Student: Which surface does this nanobody cover on TusB, a subunit of a sulfurtransferase complex from Gammaproteobacteria?

The target is: MSTLHIINQSPFGSTSLEQCLSVCLDGDSILFTQDGVLVLQNQAALAALKVDYYVLTEDAQARGLEQALSKSEAKAAGYDDFVMLVCSHKNSVTWS

The starting binder is: QVQLVESGGGLVQPGGSLRLSCAASGFTLSDYWNYWVRQAPGKGPEWLSHMEAGTGTTKYTDSVKGRFTISRDNAKNTLYLQMNSLKPDDTAVYYCVALDTRGGLTAYWGQGTQVTVSS

Computed backbone of the complex, before any changes:
Amino acid sequence: MSTLHIINQSPFGSTSLEQCLSVCLDGDSILFTQDGVLVLQNQAALAALKVDYYVLTEDAQARGLEQALSKSEAKAAGYDDFVMLVCSHKNSVTWS
Amino acid sequence: QVQLVESGGGLVQPGGSLRLSCAASGFTLSDYWNYWVRQAPGKGPEWLSHMEAGTGTTKYTDSVKGRFTISRDNAKNTLYLQMNSLKPDDTAVYYCVALDTRGGLTAYWGQGTQVTVSS
């Protein structure tokens, strides 16, 4: 059983992602929301990700990051996918 | 305090109908994305239908399209799922879910209501 980690702060202005990665287990996933979608502009952070990760489509669109998302290894998830993503994990944790 | 309470589940024969209700308190249901999700025994959760925040635009998964109808009564702050032409495969616990997209994505779940379709 697994944890969905939700990161809503930018990797440029917060250590939330670093903290999350220190406790991530095999089978966990990360969902980047709000300013967390700016991870798409941080290649070092992306290269460090060892778990499946998703970017909320609506938040990426709002910040002009649609093309960056489509070129990345991230899985896109919209609001319509969000509930199923949460349900596919044992629990979820938001890193703010 | 945010609360969702489902009701209306029960035992029904194939071909029958049920109407599920989800009464919301502590928030305005139309400000949130509203979903119906079910979980059959031994299976993962299945999204069935949603109603978008604000607009009220609805969508359905293919397996229930034409048989199930999502609706909302804003005056009663209650979400509904009308289920017609029920099949044994519809047997599941049905959940109402509300998603707050305004401030960091919080999903609120009801406790679920059991629907059993059996002859």

Tutor: Mainly a helical stretch bearing Tyr79, Asp80, Phe82, Val83, Met84, Val86 and Cys87, with Leu56 on a strand and Thr33 and Gln34 in a loop nearby. Numbering runs sequentially along each chain, without an antibody scheme. All structures and effects on binding here are computed, and none is measured.

Student: What does Lys59Asn do in the binder's CDR2, where the lysine has no steady contact with the target?

Tutor: Predicted affinity is higher, making this mutant the current lead. Asn59 has no steady contact either. Elsewhere, binder Tyr35 trades its hydrogen bond to the backbone of target Tyr79 for bonds to Asp80, and binder Leu105 leaves target Thr33. Any benefit is presumably indirect.

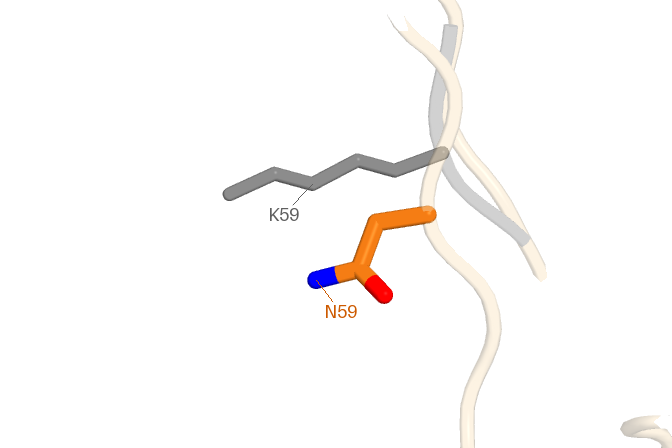
Lys59Asn, with the old side chain gray and the new one orange; target residues, blue in these close-ups, are too distant to appear here. These views use one predicted model apiece and draw its polar contacts as dashes; the text follows the consensus of the predictions, so the two can differ.

Student: Gly104 in CDR3 only grazes target Gln34. What about Gly104Pro?

Tutor: It outperforms the current lead in silico and is carried forward. Proline also just grazes Gln34, so contacts don't explain the gain. Its ring restricts the backbone and may steady the loop.

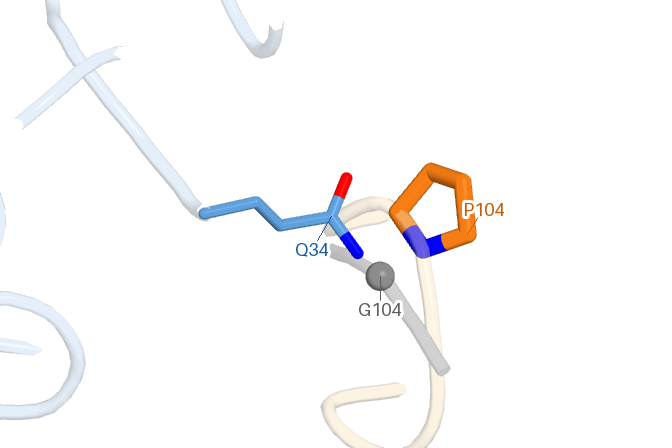
Gly104Pro beside target Gln34.

Student: And Ala107Leu, in the same loop? The alanine hardly reaches target Phe82.

Tutor: It ranks about level and is not kept. Leucine lies against target Phe82, Val83 and Val86, but binder Trp109 loses Val86, and Tyr35 loses its bond to the Asp80 backbone. The gains and losses may cancel.

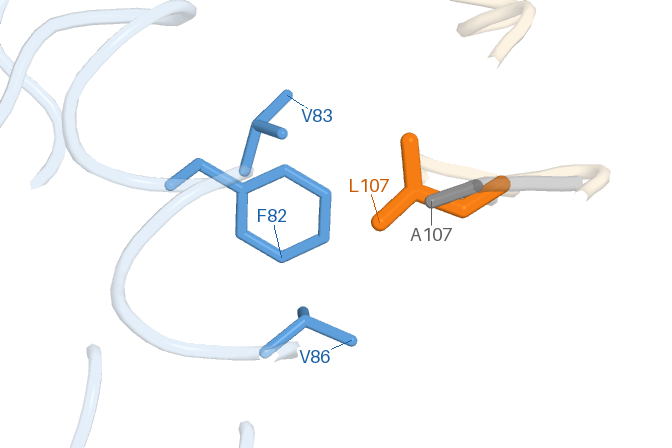
Ala107Leu with target Phe82, Val83 and Val86.

Student: What if Ala107Gly removes that small side chain by Phe82?

Tutor: The mutant ranks lower. Glycine makes no steady target contact, and losing the methyl group probably costs a little packing or loosens the loop.

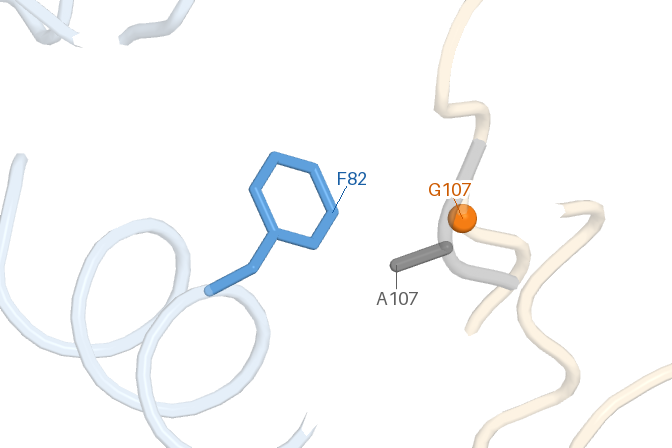
Ala107Gly near target Phe82.

Student: Leu105 in CDR3 rests against target Leu56, Tyr79 and Phe82. How does Leu105Ser fare?

Tutor: It is predicted to impair binding severely, and the binder can no longer be placed reliably. Those target side chains form a hydrophobic patch, which a small, polar serine likely cannot fill.

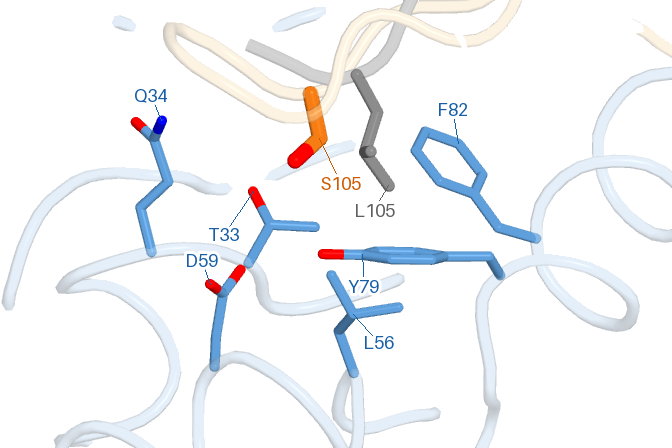
Leu105Ser amid target Thr33, Gln34, Leu56, Asp59, Tyr79 and Phe82.

Student: Consider Tyr35Asn + Gly103Asp + Leu105Gly. Tyr35 in CDR1 hydrogen-bonds to target Asp80 and touches Val83, Gly103 in CDR3 brushes Gln34, and Leu105 fills that patch.

Tutor: This mutant ranks far lower, with no trustworthy arrangement of the complex. Removing Leu105 might suffice, given the serine result, but the effects of the substitutions cannot be separated.

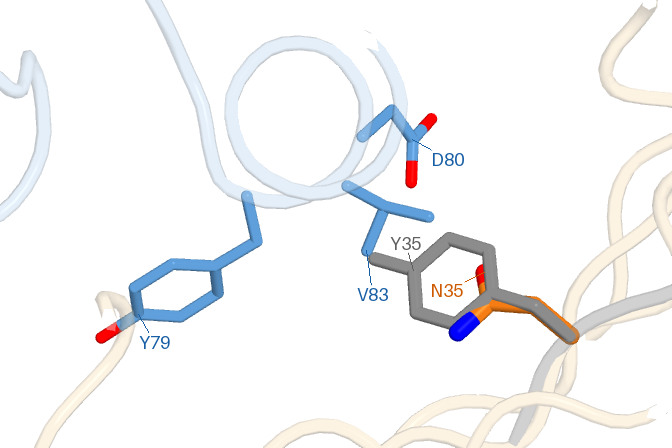
Tyr35Asn laid onto the earlier design's pose, with target Tyr79, Asp80 and Val83.

Student: What about Tyr35Phe alone, removing the hydroxyl from the residue that bonds to Asp80?

Tutor: Predicted affinity is essentially unchanged, and the current lead stays. The ring contacts target Tyr79, Asp80 and Val83, while binder Trp47 picks up a hydrogen bond to Asp80. The hydroxyl seems dispensable, perhaps because that bond compensates.

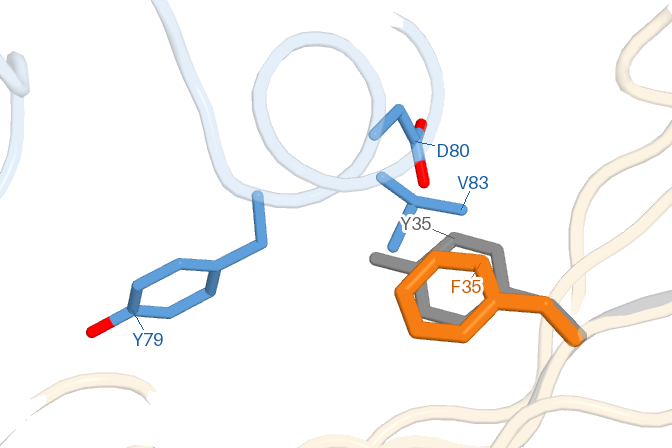
Tyr35Phe with target Tyr79, Asp80 and Val83.

Student: And Tyr35Ile, placing an aliphatic side chain over Asp80 and Val83?

Tutor: It underperforms badly in silico, leaving the binder's position uncertain. Since phenylalanine is tolerated, hydrophobicity alone appears insufficient. Isoleucine is shorter and branches near the backbone, so it probably cannot mimic a flat ring.

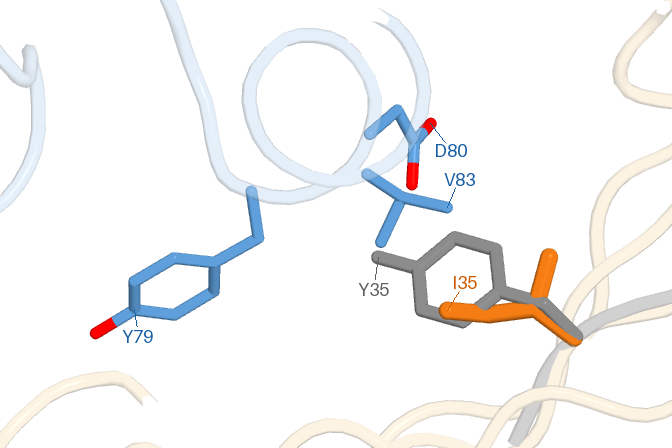
Tyr35Ile overlaid on the earlier design's pose, beside target Tyr79, Asp80 and Val83.

Student: Leu99 in CDR3 touches target Tyr79, Phe82 and Val83. What does Leu99Asp do?

Tutor: Predicted affinity is much lower, and no dependable binding pose emerges. A carboxylate among those hydrophobic side chains would likely give up its water with nothing to pair with.

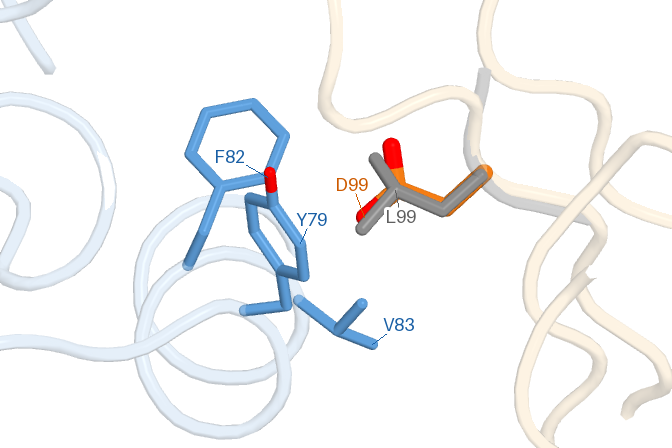
Leu99Asp laid onto the earlier design's pose, with target Tyr79, Phe82 and Val83.

Student: How about Tyr35Phe + Gly54Tyr + Ala107Leu? Tyr35 bonds to Asp80, Gly54 in CDR2 has no steady target contact, and Ala107 skims Phe82.

Tutor: The modelled interface improves, and this becomes the current lead. Phe35 lies against target Asp80 and Val83, Leu107 meets Phe82 and Val86, and binder Trp47 bonds to Asp80. Binder Pro45 loses Met84 and Trp109 loses Val86, while Tyr54 makes no lasting contact. The substitutions at 35 and 107 are each neutral alone, so the gain could come from Tyr54 indirectly or from the combination.

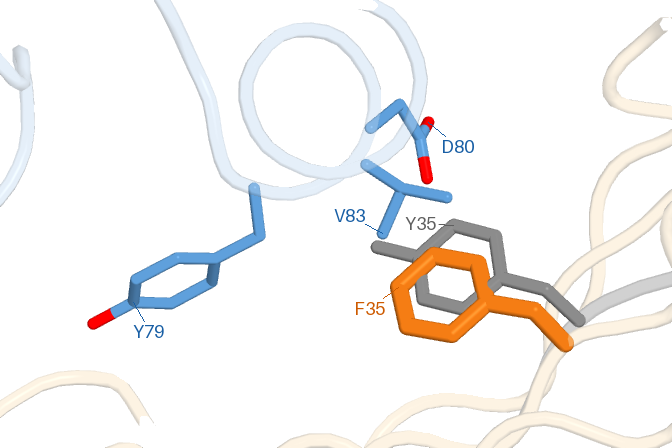
Tyr35Phe, part of this combination, with target Tyr79, Asp80 and Val83.

Student: From there, what does Phe35Lys + Gly103Thr + Leu107Ile give? These positions touch target Asp80 and Val83, the edge of Gln34, and Phe82 and Val86, respectively.

Tutor: A far lower rank, with no credible placement of the binder. Losing the ring at 35 is a plausible cause, as with isoleucine there, but the other substitutions may contribute.

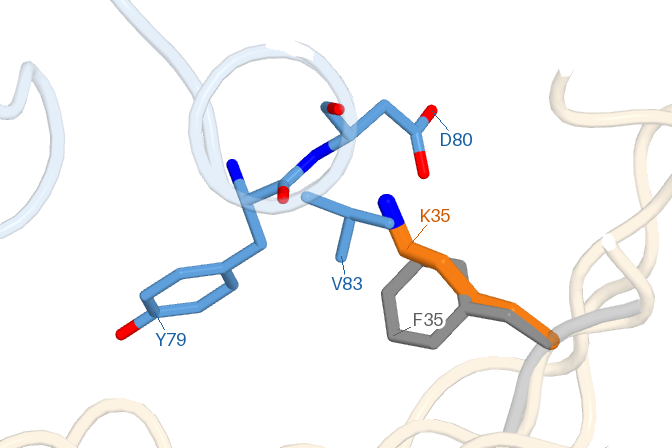
Phe35Lys overlaid on the earlier design's pose, with target Tyr79, Asp80 and Val83.

Student: What happens when Leu105Asp replaces the leucine against Leu56, Tyr79 and Phe82?

Tutor: The modelled interface deteriorates sharply. Of those partners, aspartate keeps only Phe82, and it sits close to the like charge of target Asp59. Binder Leu107 also loses Phe82, although the Gly103 backbone gains a hydrogen bond to Gln34. Lost packing and repulsion probably both count.

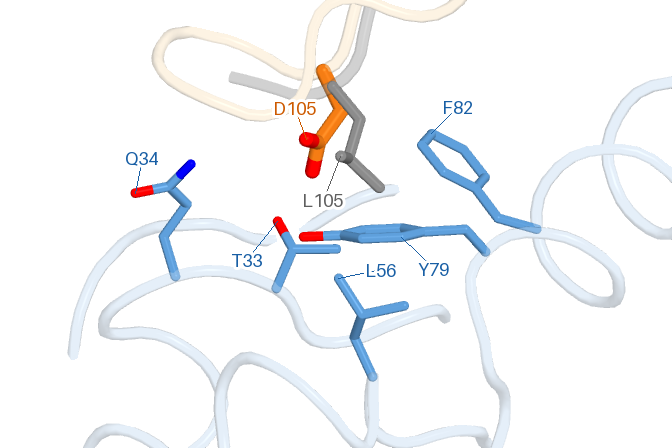
Leu105Asp among target Thr33, Gln34, Leu56, Tyr79 and Phe82.

Student: And the opposite charge in that same patch, Leu105Lys?

Tutor: It ranks lower than the current lead, though less drastically. Lysine keeps contact with Leu56, Tyr79 and Phe82 and forms a salt bridge with target Asp59. Again Gly103 bonds to Gln34 and Leu107 loses Phe82. Its long carbon chain may partly imitate leucine, but the salt bridge apparently does not repay putting a charge here.

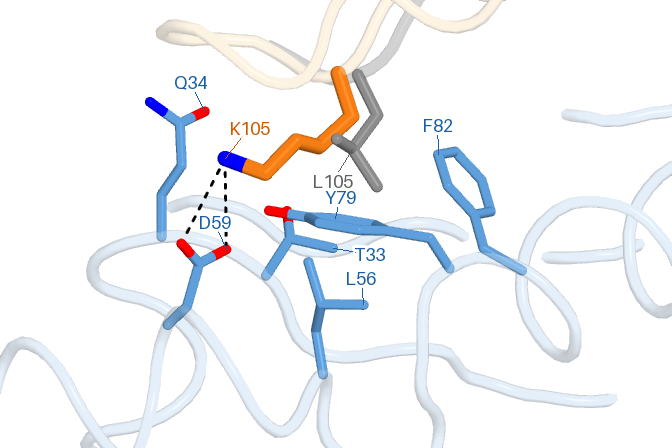
Leu105Lys with target Thr33, Gln34, Leu56, Asp59, Tyr79 and Phe82.

Student: Phe35 lies against Asp80 and Val83. How does Phe35Gln compare?

Tutor: It is predicted to impair binding. Glutamine keeps only Val83. Binder Trp33 now touches Asp80, but Trp47 and His50 both lose their hydrogen bonds to it. The ring may help hold these neighbours in position around the aspartate.

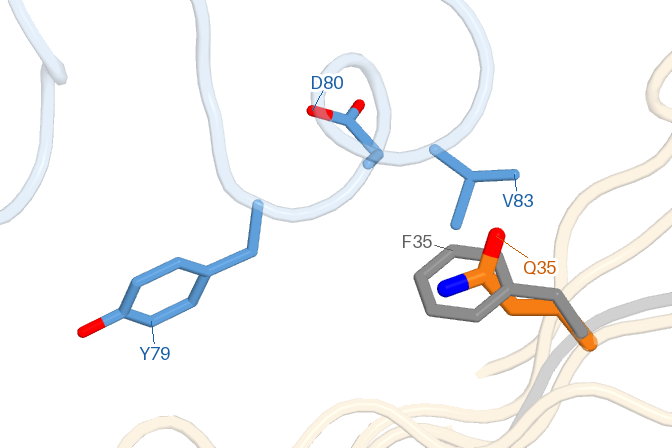
Phe35Gln with target Tyr79, Asp80 and Val83.

Student: In the current lead, Leu99 touches target Tyr79 and Phe82. What about Leu99Phe?

Tutor: It underperforms in silico. Phenylalanine keeps both and adds Val83, while binder Gly103 bonds to Gln34 and Leu105 reaches target Thr33. However, Trp47 and His50 lose their bonds to Asp80. The bulkier residue may shift the binder, gaining contacts on one side at the other's expense.

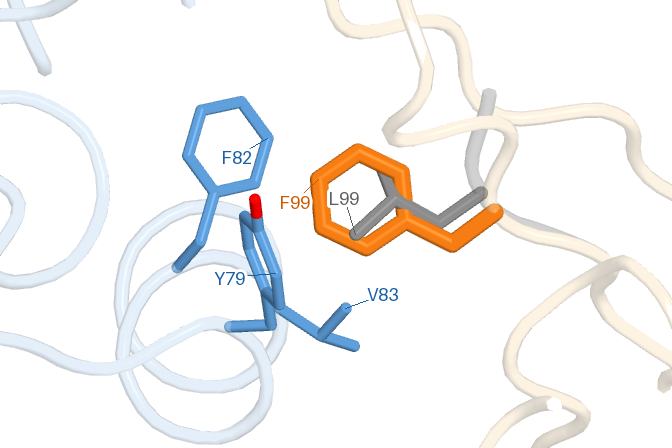
Leu99Phe with target Tyr79, Phe82 and Val83.

Student: Trp33 in CDR1 leans on target Tyr79. What does Trp33Ile do?

Tutor: Predicted affinity is lower. Isoleucine still touches Tyr79, and binder Leu107 gains Val83, so the contacts offer no clear explanation. Tryptophan's broad ring may simply cover the tyrosine better.

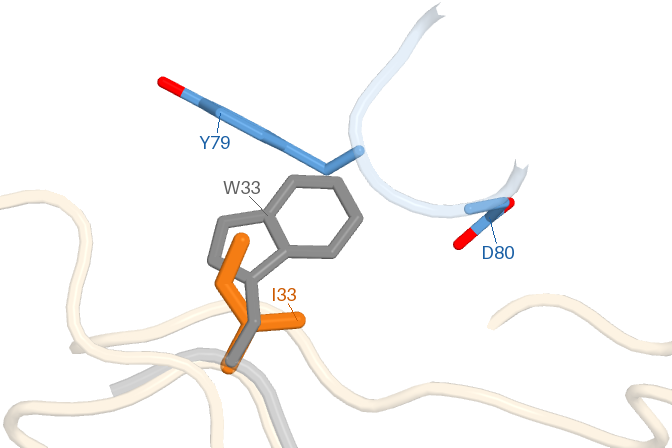
Trp33Ile near target Tyr79 and Asp80.

Student: His50 in CDR2 touches target Asp80 and hydrogen-bonds to it. How does His50Lys fare?

Tutor: The modelled interface deteriorates. Lysine makes a salt bridge with Asp80, binder Val37 gains Met84, and Leu107 and Trp109 gain Val83. But Trp47 loses its bond to Asp80, and Leu105 loses Tyr79. Compact histidine likely fits its neighbours better than a long, flexible cation.

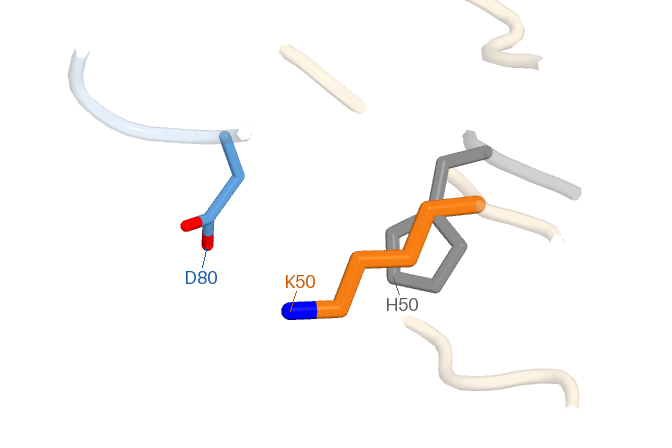
His50Lys beside target Asp80.

Student: Which design comes out best overall?

Tutor: The one carrying Tyr35Phe + Gly54Tyr + Lys59Asn + Gly104Pro + Ala107Leu. It ranks far higher than the start, although its predicted interface is only moderately confident.

Its sequence is: QVQLVESGGGLVQPGGSLRLSCAASGFTLSDYWNFWVRQAPGKGPEWLSHMEAYTGTTNYTDSVKGRFTISRDNAKNTLYLQMNSLKPDDTAVYYCVALDTRGPLTLYWGQGTQVTVSS

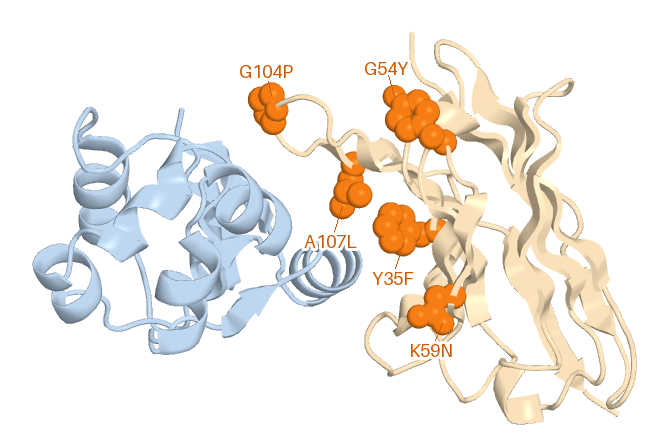
The final complex, with the target pale blue, the binder pale orange and the side chains that differ from the start as orange spheres.

Student: So what does this target want from a binder?

Tutor: The predictions favor hydrophobic cover of the helix, with neutral hydrogen-bond donors at target Asp80. Binder Leu99 and Leu105 carry the packing around target Tyr79 and Phe82, with Trp33 also on Tyr79. Position 35 needs an aromatic ring, tyrosine or phenylalanine, over Asp80 and Val83, and Trp47 and His50 supply the hydrogen bonds. Position 107 accepts alanine or leucine, while framework Pro45 and Trp109 meet target Cys87. At the margins, Pro104 and Asn59 are favored, and Tyr54 is supported only in combination.

The predictions argue against polar or charged residues at 105, aspartate or a bulky ring at 99, glycine at 107, and giving up the ring at 33 or 35. They also disfavor lysine at 50 or 105, where a new salt bridge comes with lost contacts nearby and lower predicted affinity.